# Nanobody variants against a Bacillota nucleotidyltransferase

The target is a nucleotidyltransferase from Bacillota.

Target sequence, possibly one domain of the protein: MDNREISERINRFVESVIPEYNPEKIVLYGSYAKGTNNENSDIDIAIIVDEVKGSFLEKEARLYKIRRNIDSNIEPILIEKNSDRSGFLNHILSYGQILFSR

Starting nanobody, numbered sequentially along the chain: QVQLQESGGGLVQAGGSLRLSCAAAGRTSDIYSMGWFRQAPGKEREFVGTMNLRDGITYYADSVKGRFIISRDNAKNTVYLQMNSLKPEDTAVYYCAARAPGEGPYVFDFYWGQGTQVTVSS

A model of the two together, with the target as the first chain:
Amino acid sequence: MDNREISERINRFVESVIPEYNPEKIVLYGSYAKGTNNENSDIDIAIIVDEVKGSFLEKEARLYKIRRNIDSNIEPILIEKNSDRSGFLNHILSYGQILFSR
Amino acid sequence: QVQLQESGGGLVQAGGSLRLSCAAAGRTSDIYSMGWFRQAPGKEREFVGTMNLRDGITYYADSVKGRFIISRDNAKNTVYLQMNSLKPEDTAVYYCAARAPGEGPYVFDFYWGQGTQVTVSS
């Protein structure tokens, strides 16, 4: 599987997430964004939203249902843009690759 | 580079229909998907619908499912949004959007039109 096939799977995931989450940004981070990935690496994707309406746990679990028929290596995380207490969001934005921006 | 131009906006009574068009020009052969977002006054831009241009699969926001239909004309590199059963809450500026590969293996370029106003009167 080459980079083109991986890129297409990422794009399918992004296209599926946008209508359900109306995200501000979707960001590829981790080893794939750094170019240090191997065949066992997770595809780390952050879904950045203004706020989560309803259950955060349910909305995050839904991302795993979406990836189910696309690529099991996709590791999604849901982030509210104003909830960056650890600095994690700022960190991944410093080097991550923007997959979608509203 | 891709350039997008929307057309077809206007004033319509509730219950009516409009069809928006989005013509793509430039390097159009690489476009993955084209779709529609909208922004009502005082609100953030929100997703309306998209079409994957390789397999024709469409996705819609729940608020428009069953009322809005995306189609295309491959000969003109044009995507349409047929808006039926319009409601006052559909009033917004509608933007065409396109996604295409960028430089690098996972990079995407995003293109936006200038927007076309849709006003639905009660």

All structures and binding outcomes here are computed predictions, and none comes from an experiment.

1. The nanobody mutations Y32R in CDR1 and F110Y in CDR3 together rank worse than the starting design. One trades an aromatic ring for a positive charge, and the other adds a hydroxyl to a ring. Neither the start nor the variant has a reliable placement on the target, so contacts cannot explain the difference.

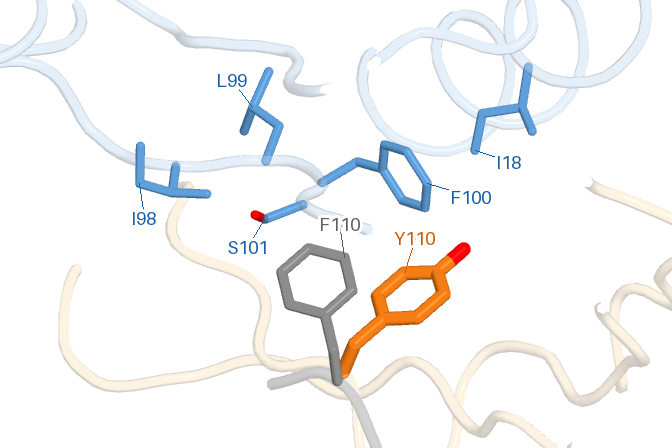
The nanobody's F110Y with target residues I18, L99, F100 and S101, showing the old side chain in gray, the new one in orange and the target's residues in blue. Each close-up shows one of several predicted models, with close polar atoms joined by dashes; the discussion ignores those that don't recur across predictions.

2. Y106H, in CDR3, comes out behind the start in the prediction. Histidine is a smaller, more polar ring than tyrosine, but the binding mode stays uncertain and there is no contact to connect with that change.

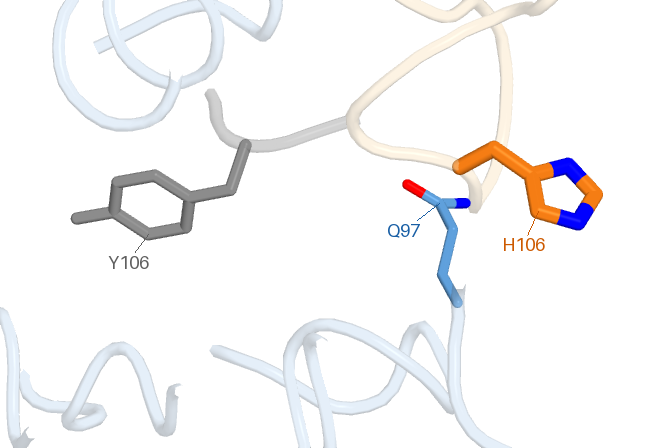
Y106H with the target's Q97, the old binder superimposed on the new pose.

3. F108D, also in CDR3, is computed to be unfavorable. A short, negatively charged side chain replaces a large hydrophobic one, and the model still cannot settle where the nanobody sits.

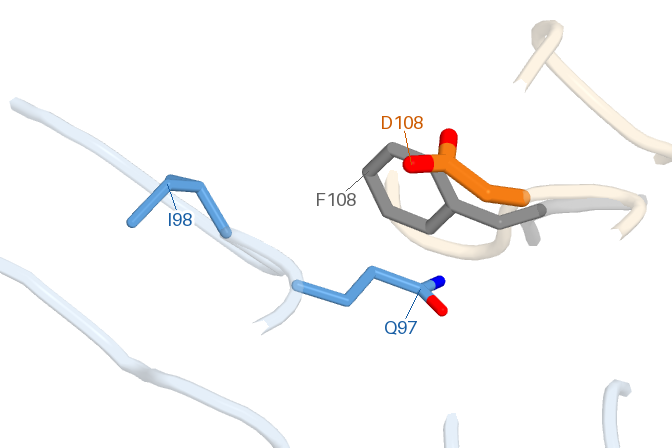
F108D with the target's Q97 and I98, the old binder superimposed on the new pose.

4. With V107Y in CDR3, the nanobody is predicted to bind more weakly than the start. The mutation puts a bulky aromatic in place of a compact branched residue. Without a trustworthy complex, the cause remains open.

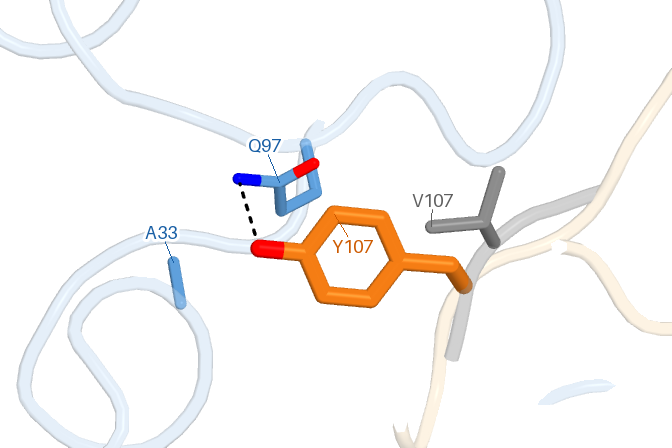
V107Y with the target's A33 and Q97.

5. The variant combining L53W in CDR2 with F108L in CDR3 ranks worse than the start. Both positions stay hydrophobic, the first growing and the second shrinking. The docking is again uncertain, and this comparison cannot separate the two effects.

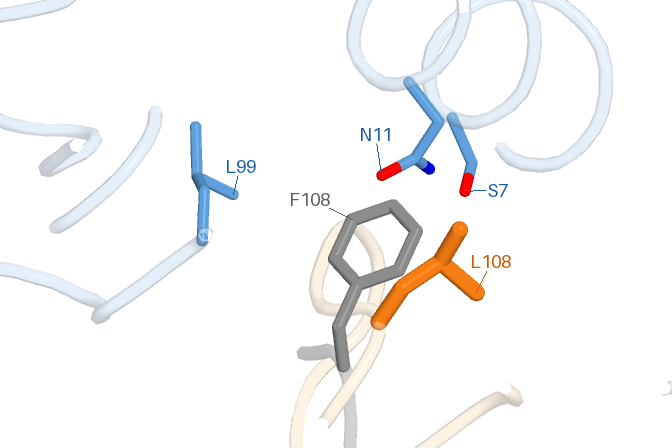
F108L with the target's S7, N11 and L99.

6. S33H, in CDR1, is predicted to be damaging. It exchanges a small hydroxyl side chain for an imidazole ring, and it yields no dependable contacts to interpret. The starting design remains the running best.

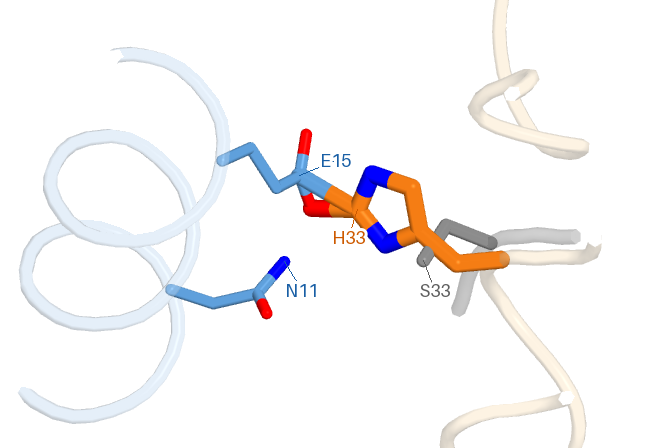
S33H with the target's N11 and E15.

7. Y32D in CDR1, paired with P105N in CDR3, comes out behind the start in the prediction. The pair adds a negative charge and removes a proline's restraint on the loop backbone. The nanobody's placement is still unresolved, so the structure offers no explanation.

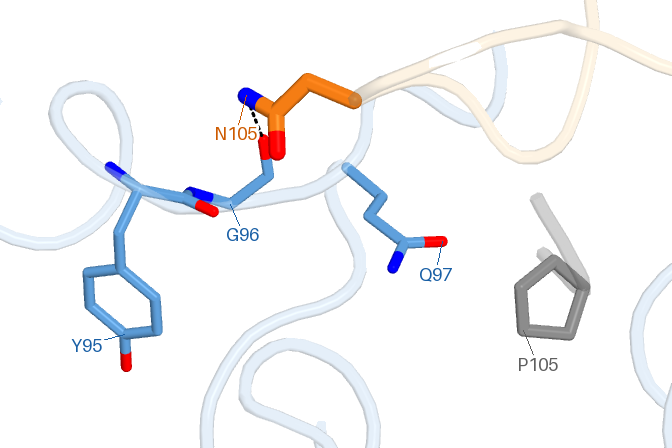
P105N with the target's Y95, G96 and Q97, the old binder superimposed on the new pose.

8. F108L on its own is predicted to bind far more tightly than the start and becomes the running best. The nanobody now has a well-defined position, with L108 packed against the target's N11, on a helix, and L99, on a strand. Leucine keeps the hydrophobic character of phenylalanine in a smaller, more flexible form, which may fit better between those two elements. Variant 5 differs from this one only by L53W, so in this background the CDR2 tryptophan cancels the predicted gain.

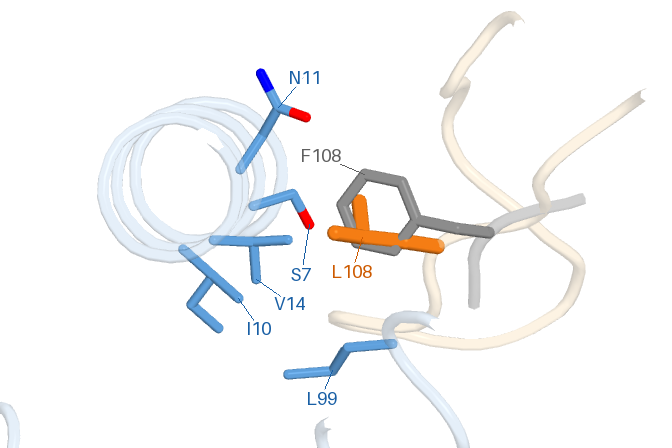
F108L with the target's S7, I10, N11, V14 and L99.

9. F110I, made on the F108L design, is computed to be unfavorable. The nanobody's F110 rests against L99 and F100 of the target strand, whereas isoleucine only grazes L99. Elsewhere, the hydrogen bond from the nanobody's S33 to the target's N11 disappears. A short side chain that branches near the backbone probably lacks the reach to cover F100, even though it is hydrophobic.

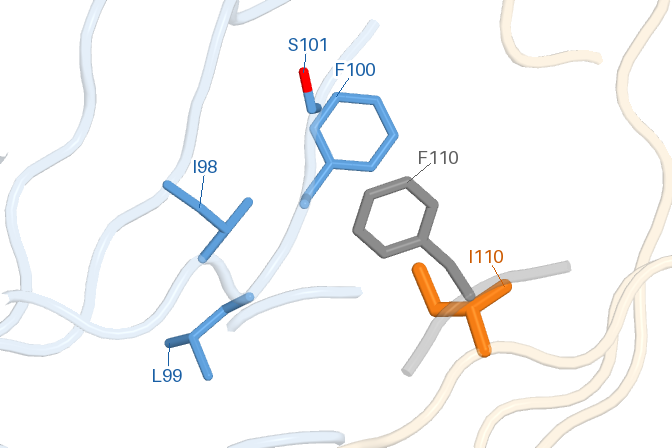
F110I with the target's I98, L99, F100 and S101.

10. D30Y in CDR1 and Y59L in CDR2 together rank worse than the running best. The nanobody's D30 forms a salt bridge with the target's R4, which tyrosine reduces to a glancing contact. Its Y59 lies against the target's E15, S16 and P19 and hydrogen-bonds to S16, while leucine, with no hydroxyl, just brushes E15 and S16. The nanobody also loses the S33 hydrogen bond to target N11, along with the packing and hydrogen bond of N52 to target E15. New hydrogen bonds run from its T50 to target E15, and from its Y32 and R99 to the target backbone at R4 and L99, respectively. These apparently do not make up for the losses, though the cost cannot be assigned to either mutation alone.

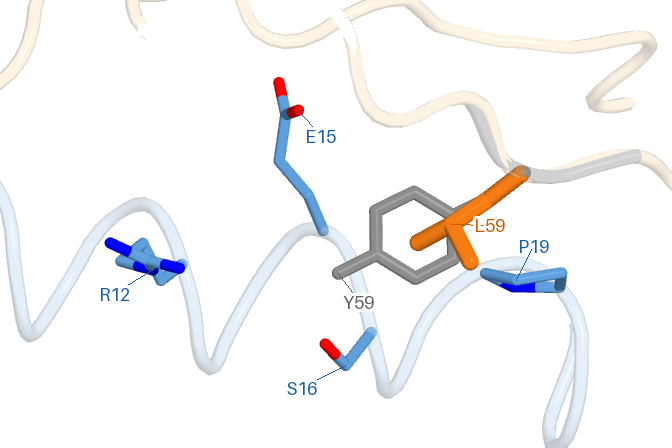
Y59L with the target's R12, E15, S16 and P19.

11. Y32Q with L108Y is predicted to bind far more weakly than the running best. Before the change, the nanobody's Y32 packs along the target helix at S7, E8 and N11, and its L108 meets the target's N11 and L99. Afterward, the complex has no reliable arrangement. Tyrosine returns an aromatic ring to position 108, which may be too bulky there, but the ring at position 32 is removed at the same time, and either change could be responsible.

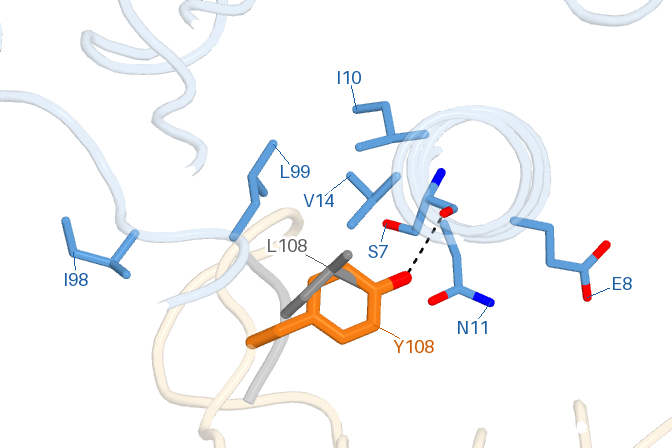
L108Y with the target's S7, I10, N11, V14 and L99.

12. Y32R alone comes out far behind the running best in the prediction. The tyrosine's packing against the target's S7, E8 and N11 gives way to a complex that the model cannot place with confidence. Arginine could in principle pair with the target's E8, but it is flexible and would also bring positive charge toward the target's R4. A likely reading is that this stretch of helix suits a flat, uncharged ring. The running best still carries only F108L.

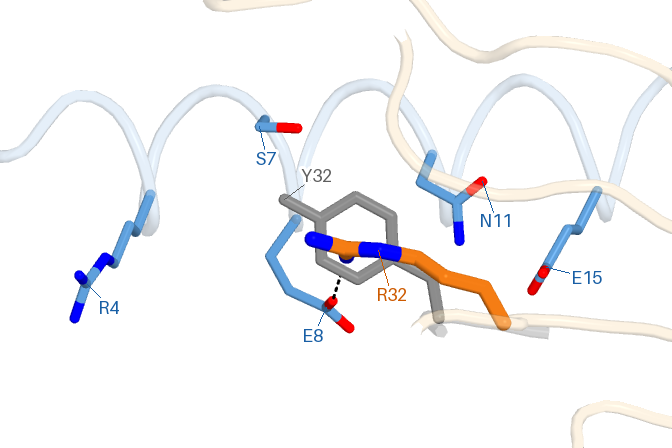
Y32R with the target's R4, S7, E8, N11 and E15.

13. R99W and F110Q, both in CDR3, are together predicted to be strongly advantageous, and both join F108L in the running best. The nanobody's R99 faces the target helix, where it hydrogen-bonds to N11, packs against V14 and E15, and forms a salt bridge with E15. Tryptophan instead packs against the target's I18 and F100 and hydrogen-bonds to the backbone of target L99. At nanobody position 110, glutamine gives up the phenylalanine's contact with target L99, keeps the one with F100, and adds a hydrogen bond to the backbone of S101.

The rest of the loop changes partners too. The nanobody's P105 and Y106 leave the target's N3 for Q97, with P105 making a backbone hydrogen bond and Y106 packing against it, while its V107 comes to rest on the target's S7. Covering a hydrophobic patch and bonding to the strand's backbone plausibly outweighs the lost salt bridge. Neither mutation is tested alone, so the gain belongs to the pair.

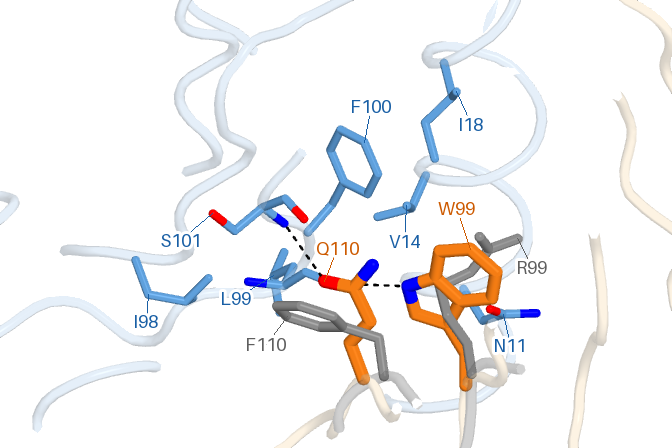
R99W and F110Q with the target's N11, V14, I18, L99, F100 and S101.

14. G102L, in CDR3, ranks far worse than the triple mutant that is now the running best. The glycine makes only a faint contact with the target's S7, and with leucine the binding mode becomes uncertain. So slight a contact does not explain the drop. Glycine can adopt backbone angles that other residues disfavor, and the loop may rely on that to hold its shape.

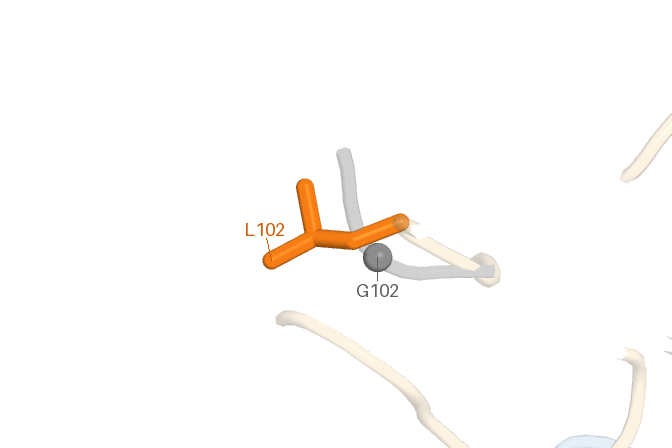
G102L, with the variant superimposed on the earlier design's pose and no target residue close enough to draw.

15. Combining G102L with Y106D is computed to be highly unfavorable against the running best. The nanobody's G102 lightly touches target S7 and its Y106 packs against target Q97, but the variant has no dependable placement. G102L already causes a large drop by itself, so the result shows only that aspartate at 106 does not rescue it.

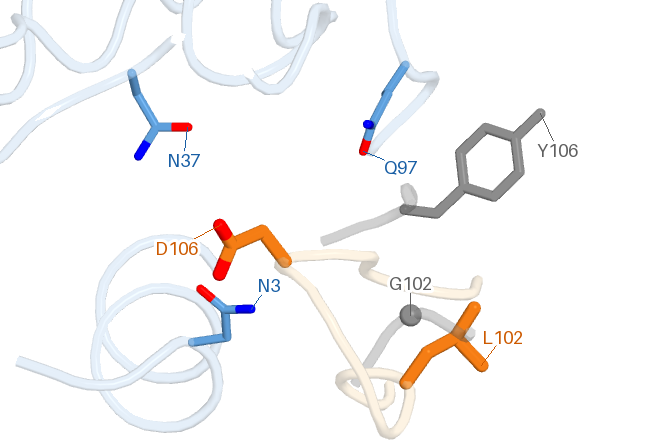
Y106D and G102L with the target's N3, N37 and Q97, the variant superimposed on the earlier design's pose.

16. L108V is predicted to bind far more weakly than the running best. Leucine's packing against the target's N11 and L99 is replaced by a complex with no clear arrangement. Valine is one carbon shorter and branches closer to the backbone, so it may fail to fill the space. Together with the result for the original phenylalanine, this suggests that nanobody position 108 needs a particular size and shape as well as hydrophobicity.

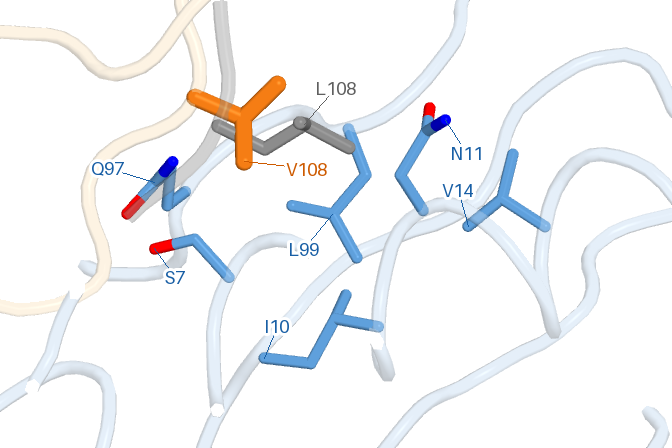
L108V with the target's S7, I10, N11, V14, Q97 and L99.

17. Y106E with L108K comes out far behind the running best in the prediction. The nanobody's Y106 packs against target Q97 and its L108 against target N11 and L99, and with charged residues at both positions the model no longer finds a reliable fit. Burying a lysine beside the target's L99 would probably be costly, but the two mutations are not separated.

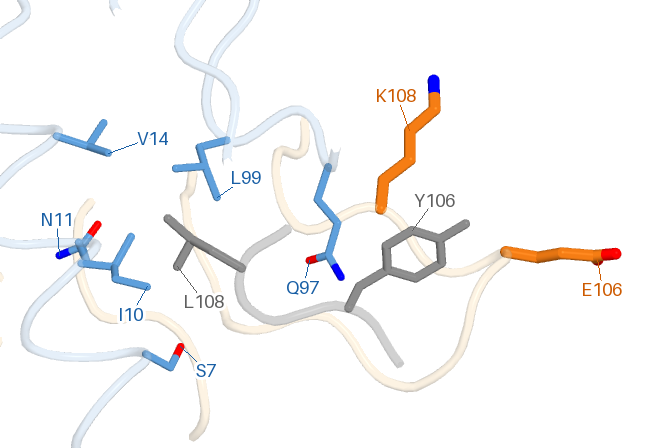
L108K and Y106E with the target's S7, N11, V14, Q97 and L99, the variant superimposed on the earlier design's pose.

The best design overall is variant 13, which carries R99W, F108L and F110Q. It ranks far better than the start, and its interface is predicted with confidence.

Final nanobody sequence: QVQLQESGGGLVQAGGSLRLSCAAAGRTSDIYSMGWFRQAPGKEREFVGTMNLRDGITYYADSVKGRFIISRDNAKNTVYLQMNSLKPEDTAVYYCAAWAPGEGPYVLDQYWGQGTQVTVSS

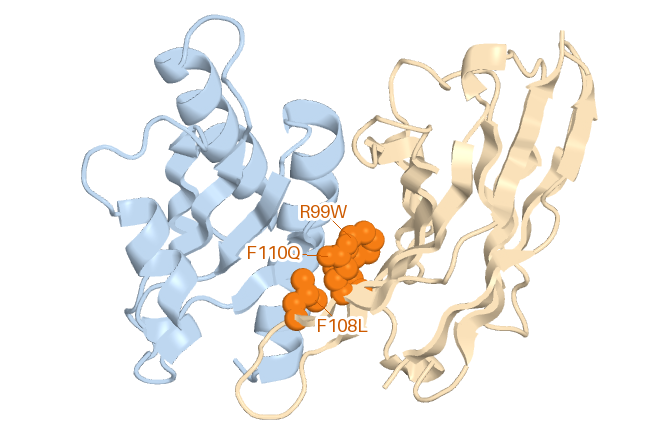
The whole final complex, with the target in pale blue, the nanobody in pale orange and the side chains that differ from the start as orange spheres.

The predictions favor a binder that covers both the target's helical face from R4 to P19 and the neighboring strand from Q97 to S101. The clearest preference is for leucine at nanobody position 108, against the target's N11 and L99. As a pair, a large hydrogen-bonding aromatic at 99 and a long, neutral polar side chain at 110 are also favored. Both pack on target F100 and bond to the strand's backbone. The nanobody's framework residues F37 and F47 add hydrophobic cover around target I18, while its P105, Y106 and V107 engage target Q97.

Along the helix, the predictions favor keeping the nanobody's Y32 against target S7, E8 and N11. The modelled interface also uses small polar residues at nanobody positions 33 and 52 to hydrogen-bond with target E15, and a tyrosine at 59 to bond with S16. The nanobody's acidic D30, D55 and E44 pair with the target's R4, R12 and R102, respectively. None of these supporting positions is tested alone in a well-defined complex, so their individual worth is less certain.

The predictions disfavor phenylalanine or valine at nanobody position 108, and no variant with tyrosine or a charge there improves on the running best. They also argue against arginine at 32, tryptophan at 53, isoleucine at 110 and replacing the loop glycine at 102 with leucine.